The target is a bacterial RES domain-containing protein with this sequence: MGARSLFVISAWRITKRKHAKTDFSGSGARKYGGRWNSPGTAIVYTSKTQSLAVLEMLVHLDGPDLLQAYVLIGVEVHESLVRDLDLPTLPPGWRSDPAPPSLRKIGDQWVVAQSSVALRVPSTLVPGESNLLLNPAHADFQRAAIGKPAAFSFNARLTIWGGIG

The starting design was a 71-residue minibinder: SNADEMRQIRAIIRIAIFFIRYLLRKADPDNEAANKAIRKLIELIPFLLNRLADLESSSDDDDDDDDSYSY

Structure prediction before any mutation:
């Protein structure tokens, strides 16, 4: 039996409980755009670690929103469905805030090209860390294994943080 | 409950402080996105402290209870 590689890439997304059913549609990014996509392009943003997902949530939500109920959703993507962004092609200032508009074109073109289910991109916040973009319109998107939403609690995150040392 | 929310708020404060320290160590001083993230985390702390203070006051046994006595 020619076993498929069992090397999956795990990634994580935290979202409001009320959005959990539709969260992997990319509708938020389609509506507002993001660092790697223009409005009109659907992308699902995930992080390679739960810690990075927490950081990304904390810095992008208003304070009152942090007191909403949240869920944690894991996703597993076989490594053959993942492409790495070619980092030498990034424009100068790609870490700037606001992001240069050319970053949005990168994600837009990746989605249109349908070249992979997922694209690994660098985190702008944490050097050496990565986020994973998912193309929900990709023909093979259903091969991404989206886990069940789990209730997310910051108390549980404190326990994890204390154990990471 | 108020006690549950207070525990969550204290946890978020600790996590925010951890990320502030982490980003200050890891990011180059001219990384604009990381610097903005640090400012956002710093601004979050007073909001959470104010909410915590409000919860501490209201958890004082629902002070609007009949604390009445009459002469």
């Amino acid at each position: 039996m020619g076993a498929r590689s069992l090397f999956v890439i795990s990634a994580w997304r935290i979202t409001k409980r009320k959005h959990a059913k539709t969260d992997f549609s990319g509708s938020g990014a389609r509506k507002y755009g993001g660092r790697w996509n223009s409005p009109g392009t659907a992308i699902v943003y995930t992080s390679k670690t739960q810690s990075l997902a927490v950081l990304e949530m904390l810095v992008h939500l208003d304070g009152p929103d942090l007191l909403q109920a949240y869920v944690l959703i894991g996703v597993e993507v076989h490594e053959s469905l993942v492409r790495d962004l070619d980092l030498p092609t990034l424009p100068p200032g790609w870490r700037s805030d606001p992001a240069p508009p050319s970053l949005r074109k990168i994600g837009d073109q990746w989605v249109v090209a349908q070249s992979s289910v997922a694209l690994r991109v660098p985190s702008t916040l944490v050097p050496g860390e990565s986020n994973l973009l998912l193309n929900p319109a990709h023909a093979d998107f259903q091969r991404a294994a989206i886990g069940k939403p789990a209730a997310f609690s910051f108390n549980a995150r404190l326990t994890i943080w204390g154990g990471i040392g | 409950s108020n006690a549950d929310e207070m525990r969550q708020i204290r946890a978020i404060i600790r996590i925010a402080i951890f990320f502030i320290r982490y980003l200050l160590r890891k990011a180059d001083p001219d990384n604009e996105a990381a610097n903005k993230a640090i400012r956002k985390l710093i601004e979050l702390i007073p909001f959470l402290l104010n909410r915590l203070a409000d919860l501490e006051s209201s958890s004082d046994d629902d002070d609007d209870d009949d604390d009445s006595y009459s002469y």

The site is largely hydrophobic. The binder's first helix lay against target residues F154, L158 and W161 and the neighboring L55 and L58. Its second helix ran past the target's V59 toward G63, P64, L66 and L67. Around the turn between the helices, the binder met a more polar edge made of target loops, R95 to D97 and T124 to P127.

All structures and effects on binding here came from a prediction model, so they are plausible estimates and none was measured. Each design was made from the best one so far, the incumbent, and compared with it.

The first design, I15R, scored far below the starting sequence. In the binder's first helix, I15 had packed against the target's F154, L158 and W161, and with arginine there the model could not place the binder reliably. Burying a charge among those oily side chains was probably too costly.

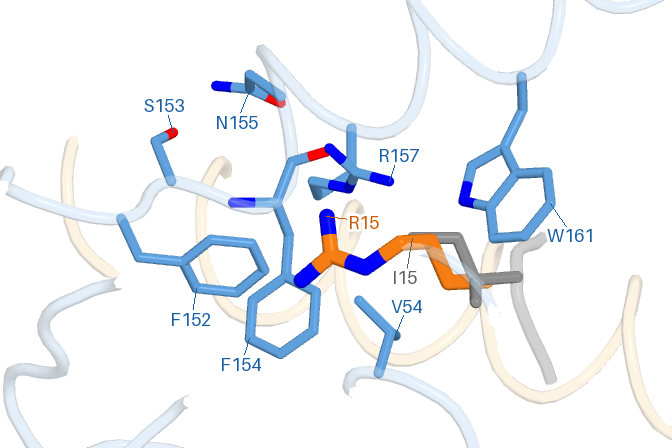
I15R laid onto the earlier pose, with the old side chain gray, the new one orange and target residues, including F154 and W161, blue. In every panel, a dashed line is a polar contact in that particular model; the discussion ignores those that don't recur across predictions.

A11G, one turn earlier in that helix, scored level with the incumbent and was not kept. Alanine had rested on the target's F154 and L158, while glycine only grazed F154 and N155. The methyl group apparently contributed little.

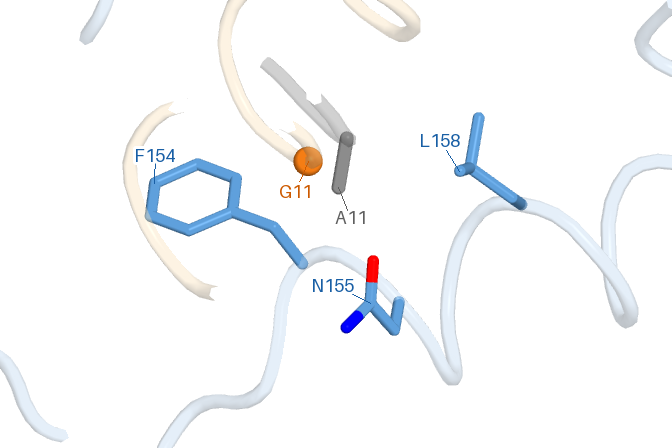
A11G with target residues F154, N155 and L158.

I15S was predicted to impair binding. The small, polar serine made only glancing contact with the target's L58 and F154, and the binder's A11 also lost its packing on L158. Serine presumably left the space that isoleucine had filled mostly empty.

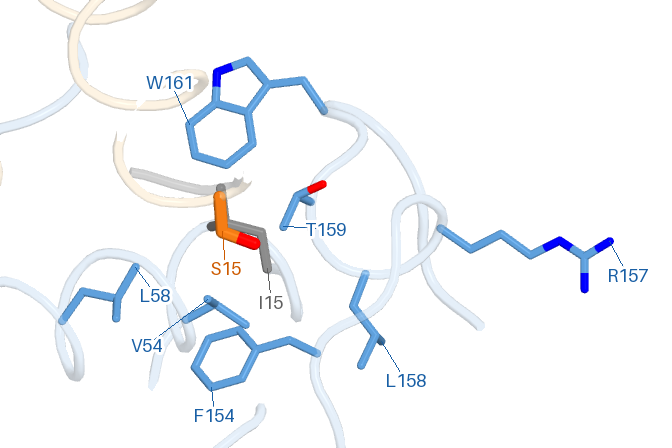
I15S with target residues L58, F154, L158 and W161.

I15V also scored below the incumbent. Valine held on to the target's F154 but reached neither L158 nor W161. Elsewhere in the binder, A11 and R14 came off L158, and F19 came off W161. Valine is just one carbon short of isoleucine, which suggests that this position needs reach as well as hydrophobicity.

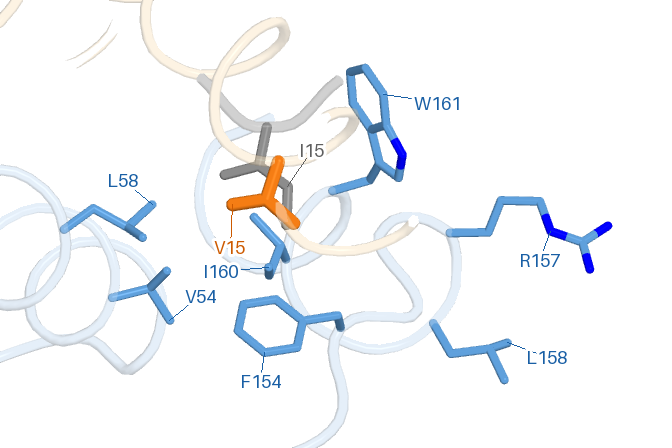
I15V with target residues F154, L158 and W161.

In the second helix, A37V was predicted to impair binding severely. Alanine had sat against the target's V59, and the valine design had no dependable pose. The gap may be too narrow for a branched side chain, and valine is also less at home in a helix.

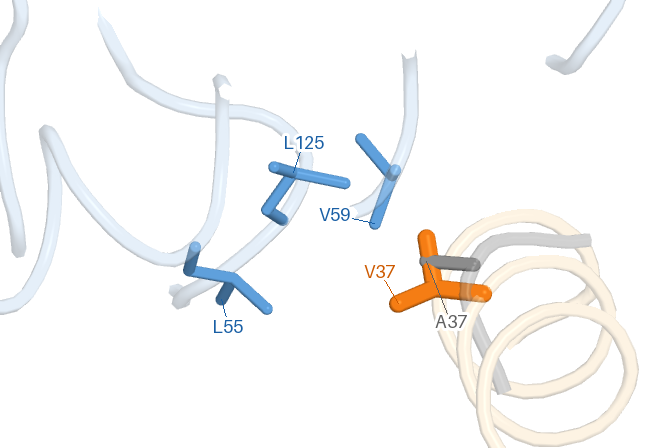
A37V with target residues L55, V59 and L125.

Pairing A11M with A37W gave a design that scored far below the incumbent. Both mutations enlarged an alanine facing the target, one at F154 and L158 and the other at V59, and no trustworthy complex emerged. Crowding at position 37 would fit the valine result, though the methionine could have contributed.

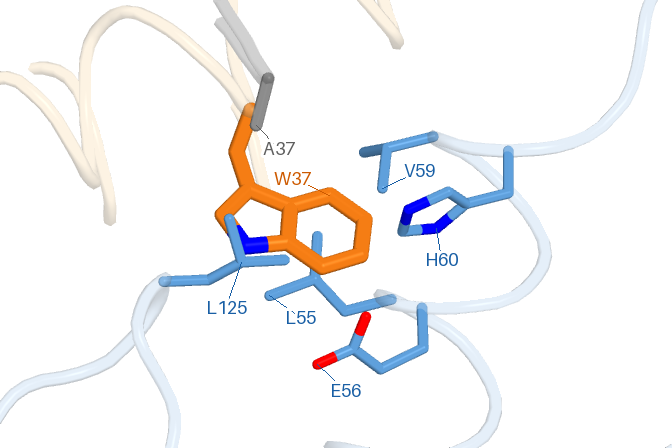
A37W laid onto the earlier pose, with target residues L55, V59, H60 and L125.

K40I brought a large drop in predicted binding. The binder's lysine had only brushed the target's V59, yet replacing it left the pose uncertain. That faint contact does not explain the loss, although a flexible, charged side chain may suit the spot better than a stiff, nonpolar one.

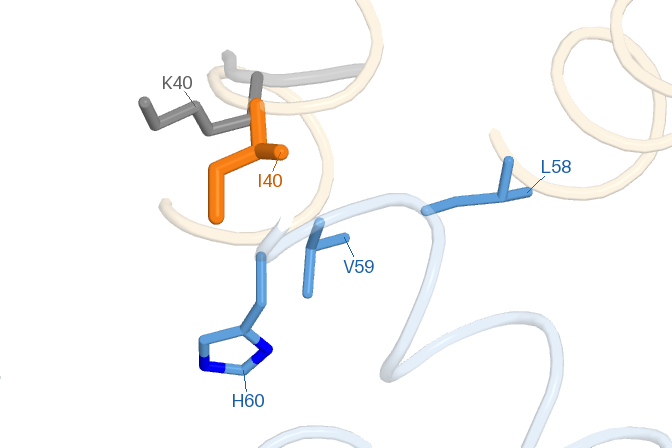
K40I laid onto the earlier pose, with target residues L58, V59 and H60.

F18Y and K26E, both in the first helix, together scored above the incumbent and replaced it. F18 had had no consistent partner, whereas Y18 packed on the target's W161. Position 26 skimmed the target's P127 before and after its charge was reversed. The binder's A37 gained packing on L125 and its L44 on L58, while A11 lost L158. The new aromatic contact is an appealing explanation, but neither mutation was tested alone.

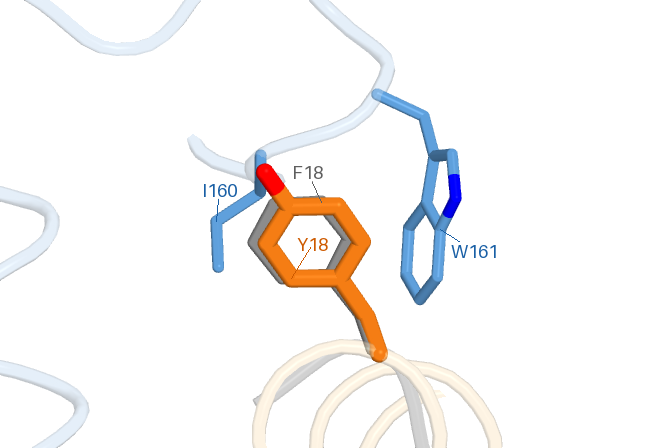
F18Y with target residues I160 and W161.

The next design combined Y18F with L44P and scored far lower. The binder's Y18 had packed on W161, and its L44 on L58 and L66; the variant could not be docked with confidence. Proline is the likelier cause, since it removes a leucine's packing and lacks the backbone NH that the second helix needs, but the design did not separate the mutations.

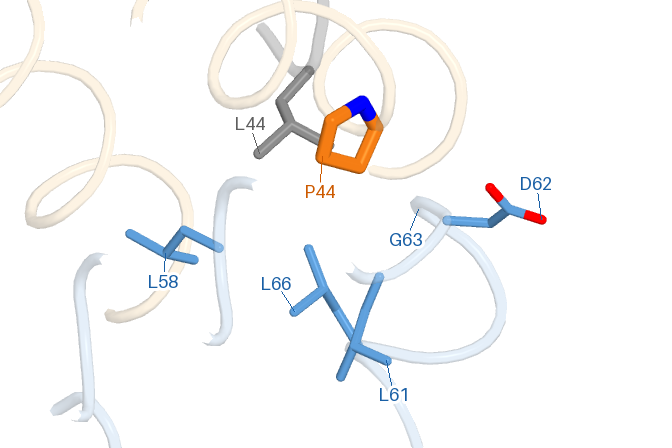
L44P laid onto the earlier pose, with target residues L58, G63 and L66.

A34Q was predicted to improve binding and became the incumbent. Near the start of the second helix, alanine had hardly reached the target's L125, while glutamine formed a hydrogen bond to that residue's backbone. A long, neutral amide is well suited to the exposed backbone of a loop, which probably explains the gain. The binder's Q8 also bonded to the backbone of L66, although L44 lost its packing on L58 and F47 its packing on L67.

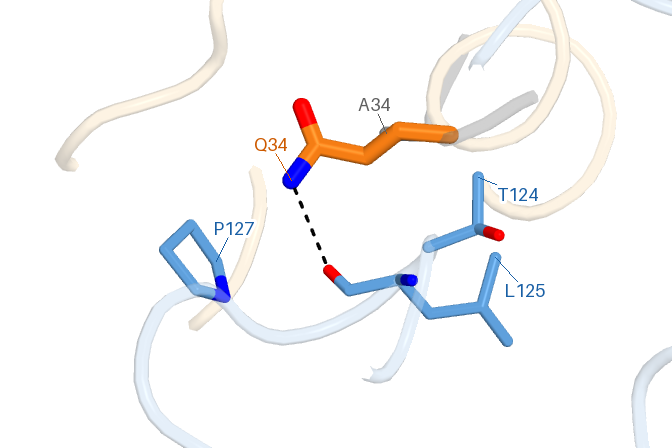
A34Q with target residues T124, L125 and P127.

A16N scored far below this incumbent. The binder's A16 had no regular contact with the target, so lost contacts cannot explain why the pose became unreliable. Asparagine is a poor helix former and may have disturbed the binder's own fold.

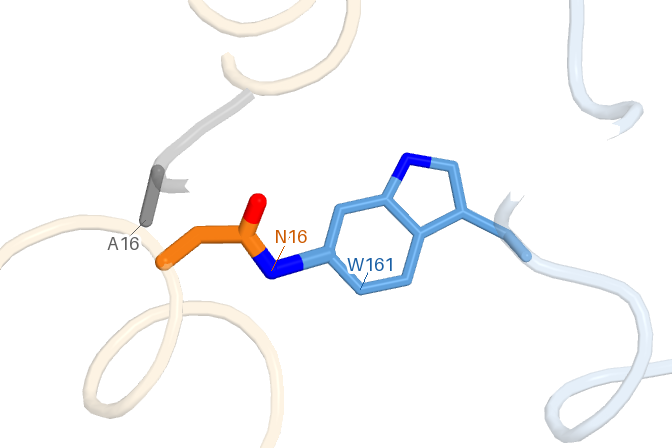
A16N with target residue W161.

Combining I15S with F47L was predicted to weaken binding sharply. Serine again gave up firm packing, only skirting the target's L58, F154 and L158. Leucine lost the hold that F47, in the second helix, had on G63 and P64. The binder's L44 also left L66, and new contacts from E5 to L67 and from Q8 to the Q68 backbone did not compensate. I15S alone had done less damage in the starting design, hinting that F47L added to the cost.

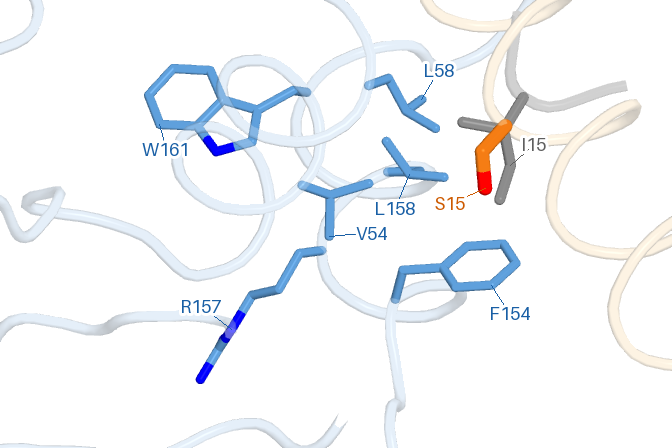
I15S with target residues L58, F154, L158 and W161.

Y18F with N31F scored below the incumbent. Position 18 traded the target's W161 for I164. In the binder's loop, N31 had packed on R95 and hydrogen-bonded to the T124 backbone; phenylalanine packed on R95, T124 and P127 but could not make that bond. The binder also lost the Q8 bond to L66 and the A37 contact with L125. Extra nonpolar contact may have been a poor exchange for a hydrogen bond, though either mutation could be responsible.

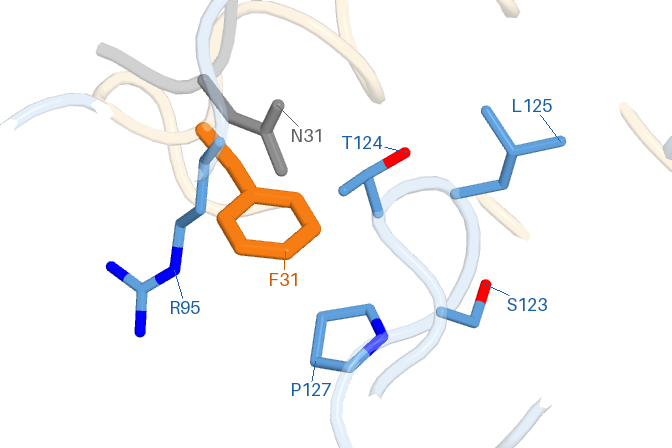
N31F with target residues R95, T124 and P127.

With I9Q, predicted binding fell steeply. Near the start of the first helix, I9 had packed on the target's L67, and glutamine found no lasting partner. The whole binder shifted: Q8 and A11 came off F154 and Q8 lost its bond to L66, while I12 picked up L58 and F152, and I15 picked up V54. The isoleucine seems to have helped hold this end of the helix in position.

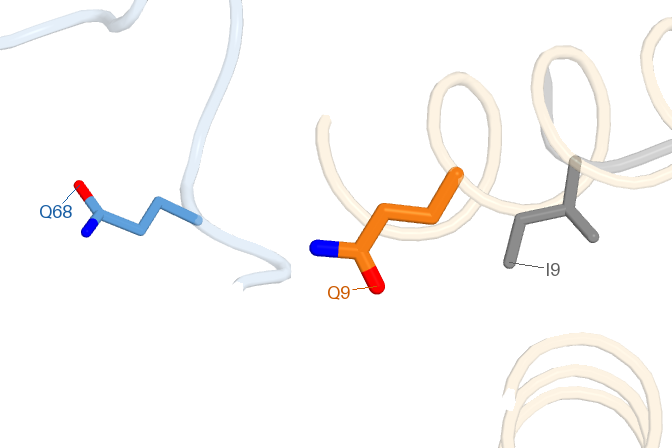
I9Q, with the old binder laid onto the new pose and target residue Q68 drawn.

I12T and Y18L together were predicted to impair binding. Threonine still packed on the target's F154, as isoleucine had, while leucine left W161 for I160 and I164. The binder's F19, Y22 and L44 gained contacts with I160, W161 and L58 respectively, but Q8 lost L66 and F154, and A11 lost N155. A smaller, more polar residue against F154 may have loosened the start of the helix, but its effect cannot be told apart from that of Y18L.

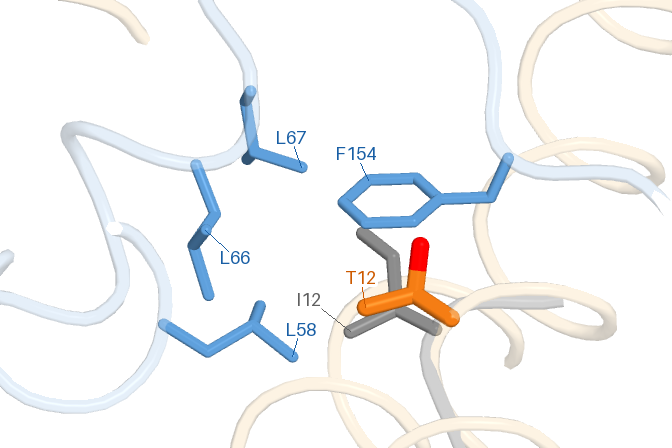
I12T with target residues L58, L66, L67 and F154.

E32D made no clear difference to predicted binding, so the incumbent stayed. At the start of the second helix, glutamate had packed on the target's S96 and hydrogen-bonded to the D97 backbone. The shorter aspartate packed on both without the bond, while contact with L125 passed from the binder's A37 to its Q34. That particular hydrogen bond appeared to be dispensable.

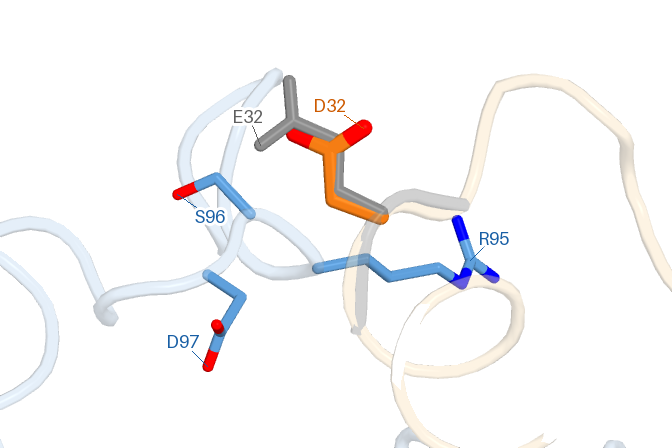
E32D with target residues R95, S96 and D97.

A design carrying I9L and D28S scored below the incumbent. Leucine only grazed the target's L67, where isoleucine had packed, and serine in the binder's loop gave up the salt bridge from D28 to the target's R95. The binder's Q8 stopped packing on F154 and moved its hydrogen bond from the L66 backbone to that of F154, while A11 regained L158. Either the looser hydrophobic fit or the missing charge pair could account for the decline.

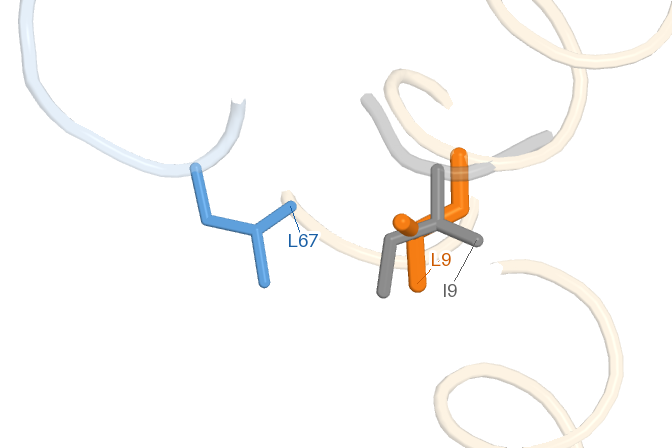
I9L with target residue L67.

F47W scored above the incumbent and took its place. The binder's phenylalanine had covered the target's G63 and P64, and tryptophan kept both while extending to L67. Glycine and proline offer a shallow surface that a broad, flat ring can lie across, which may be why the larger aromatic helped. The gain came despite Q8 losing its bond to L66 and Y18 its packing on W161, so neither contact looked essential.

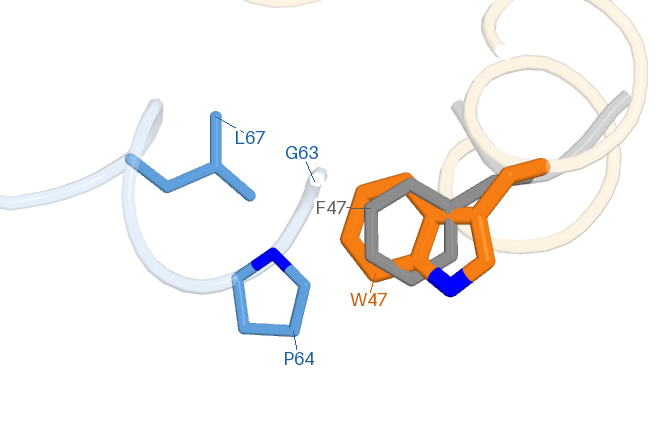
F47W with target residues G63, P64 and L67.

That design was the best overall. It carried F18Y, K26E, A34Q and F47W, had a confidently modelled interface and scored far above the start. Its sequence was: SNADEMRQIRAIIRIAIYFIRYLLREADPDNEAQNKAIRKLIELIPWLLNRLADLESSSDDDDDDDDSYSY

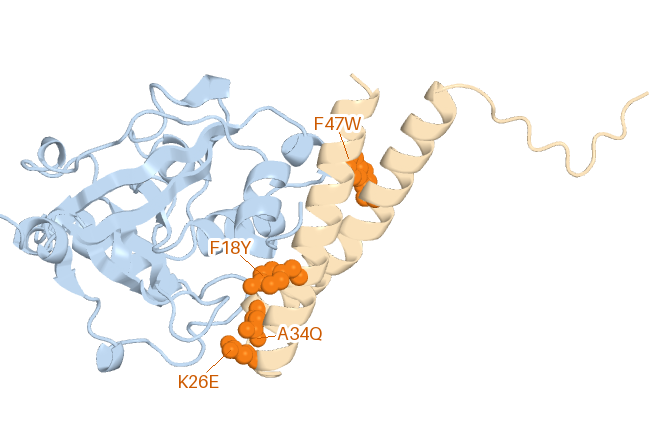
The final complex, with the target pale blue, the binder pale orange and side chains that differ from the start shown as orange spheres.

For this target, the predictions favor a first helix with well-fitted hydrophobic side chains. Isoleucine at binder position 15 spanned the target's F154, L158 and W161, and isoleucine at 9 met L67. I12 and F19 completed that face, although neither was changed alone. On the second helix, the predictions favor a small alanine at 37 against V59, leucines at 41 and 44 over L58 and L66, and a broad aromatic at 47 across G63, P64 and L67.

At the edges, they favor polar side chains that reach the target's backbone. These were glutamine at binder position 34 for L125, lysine at 40, which bonded to V59 and L61 in the final model, and probably asparagine at 31 for T124. The binder's D28 and K36 supplied salt bridges to the target's R95 and D97, while positions 11 and 32 tolerated shorter residues. The changes to avoid, by these predictions, are a charged or smaller side chain at 15, a polar one at 9, added bulk at 37, isoleucine at 40, and poor helix formers such as asparagine at 16 and, most likely, proline at 44.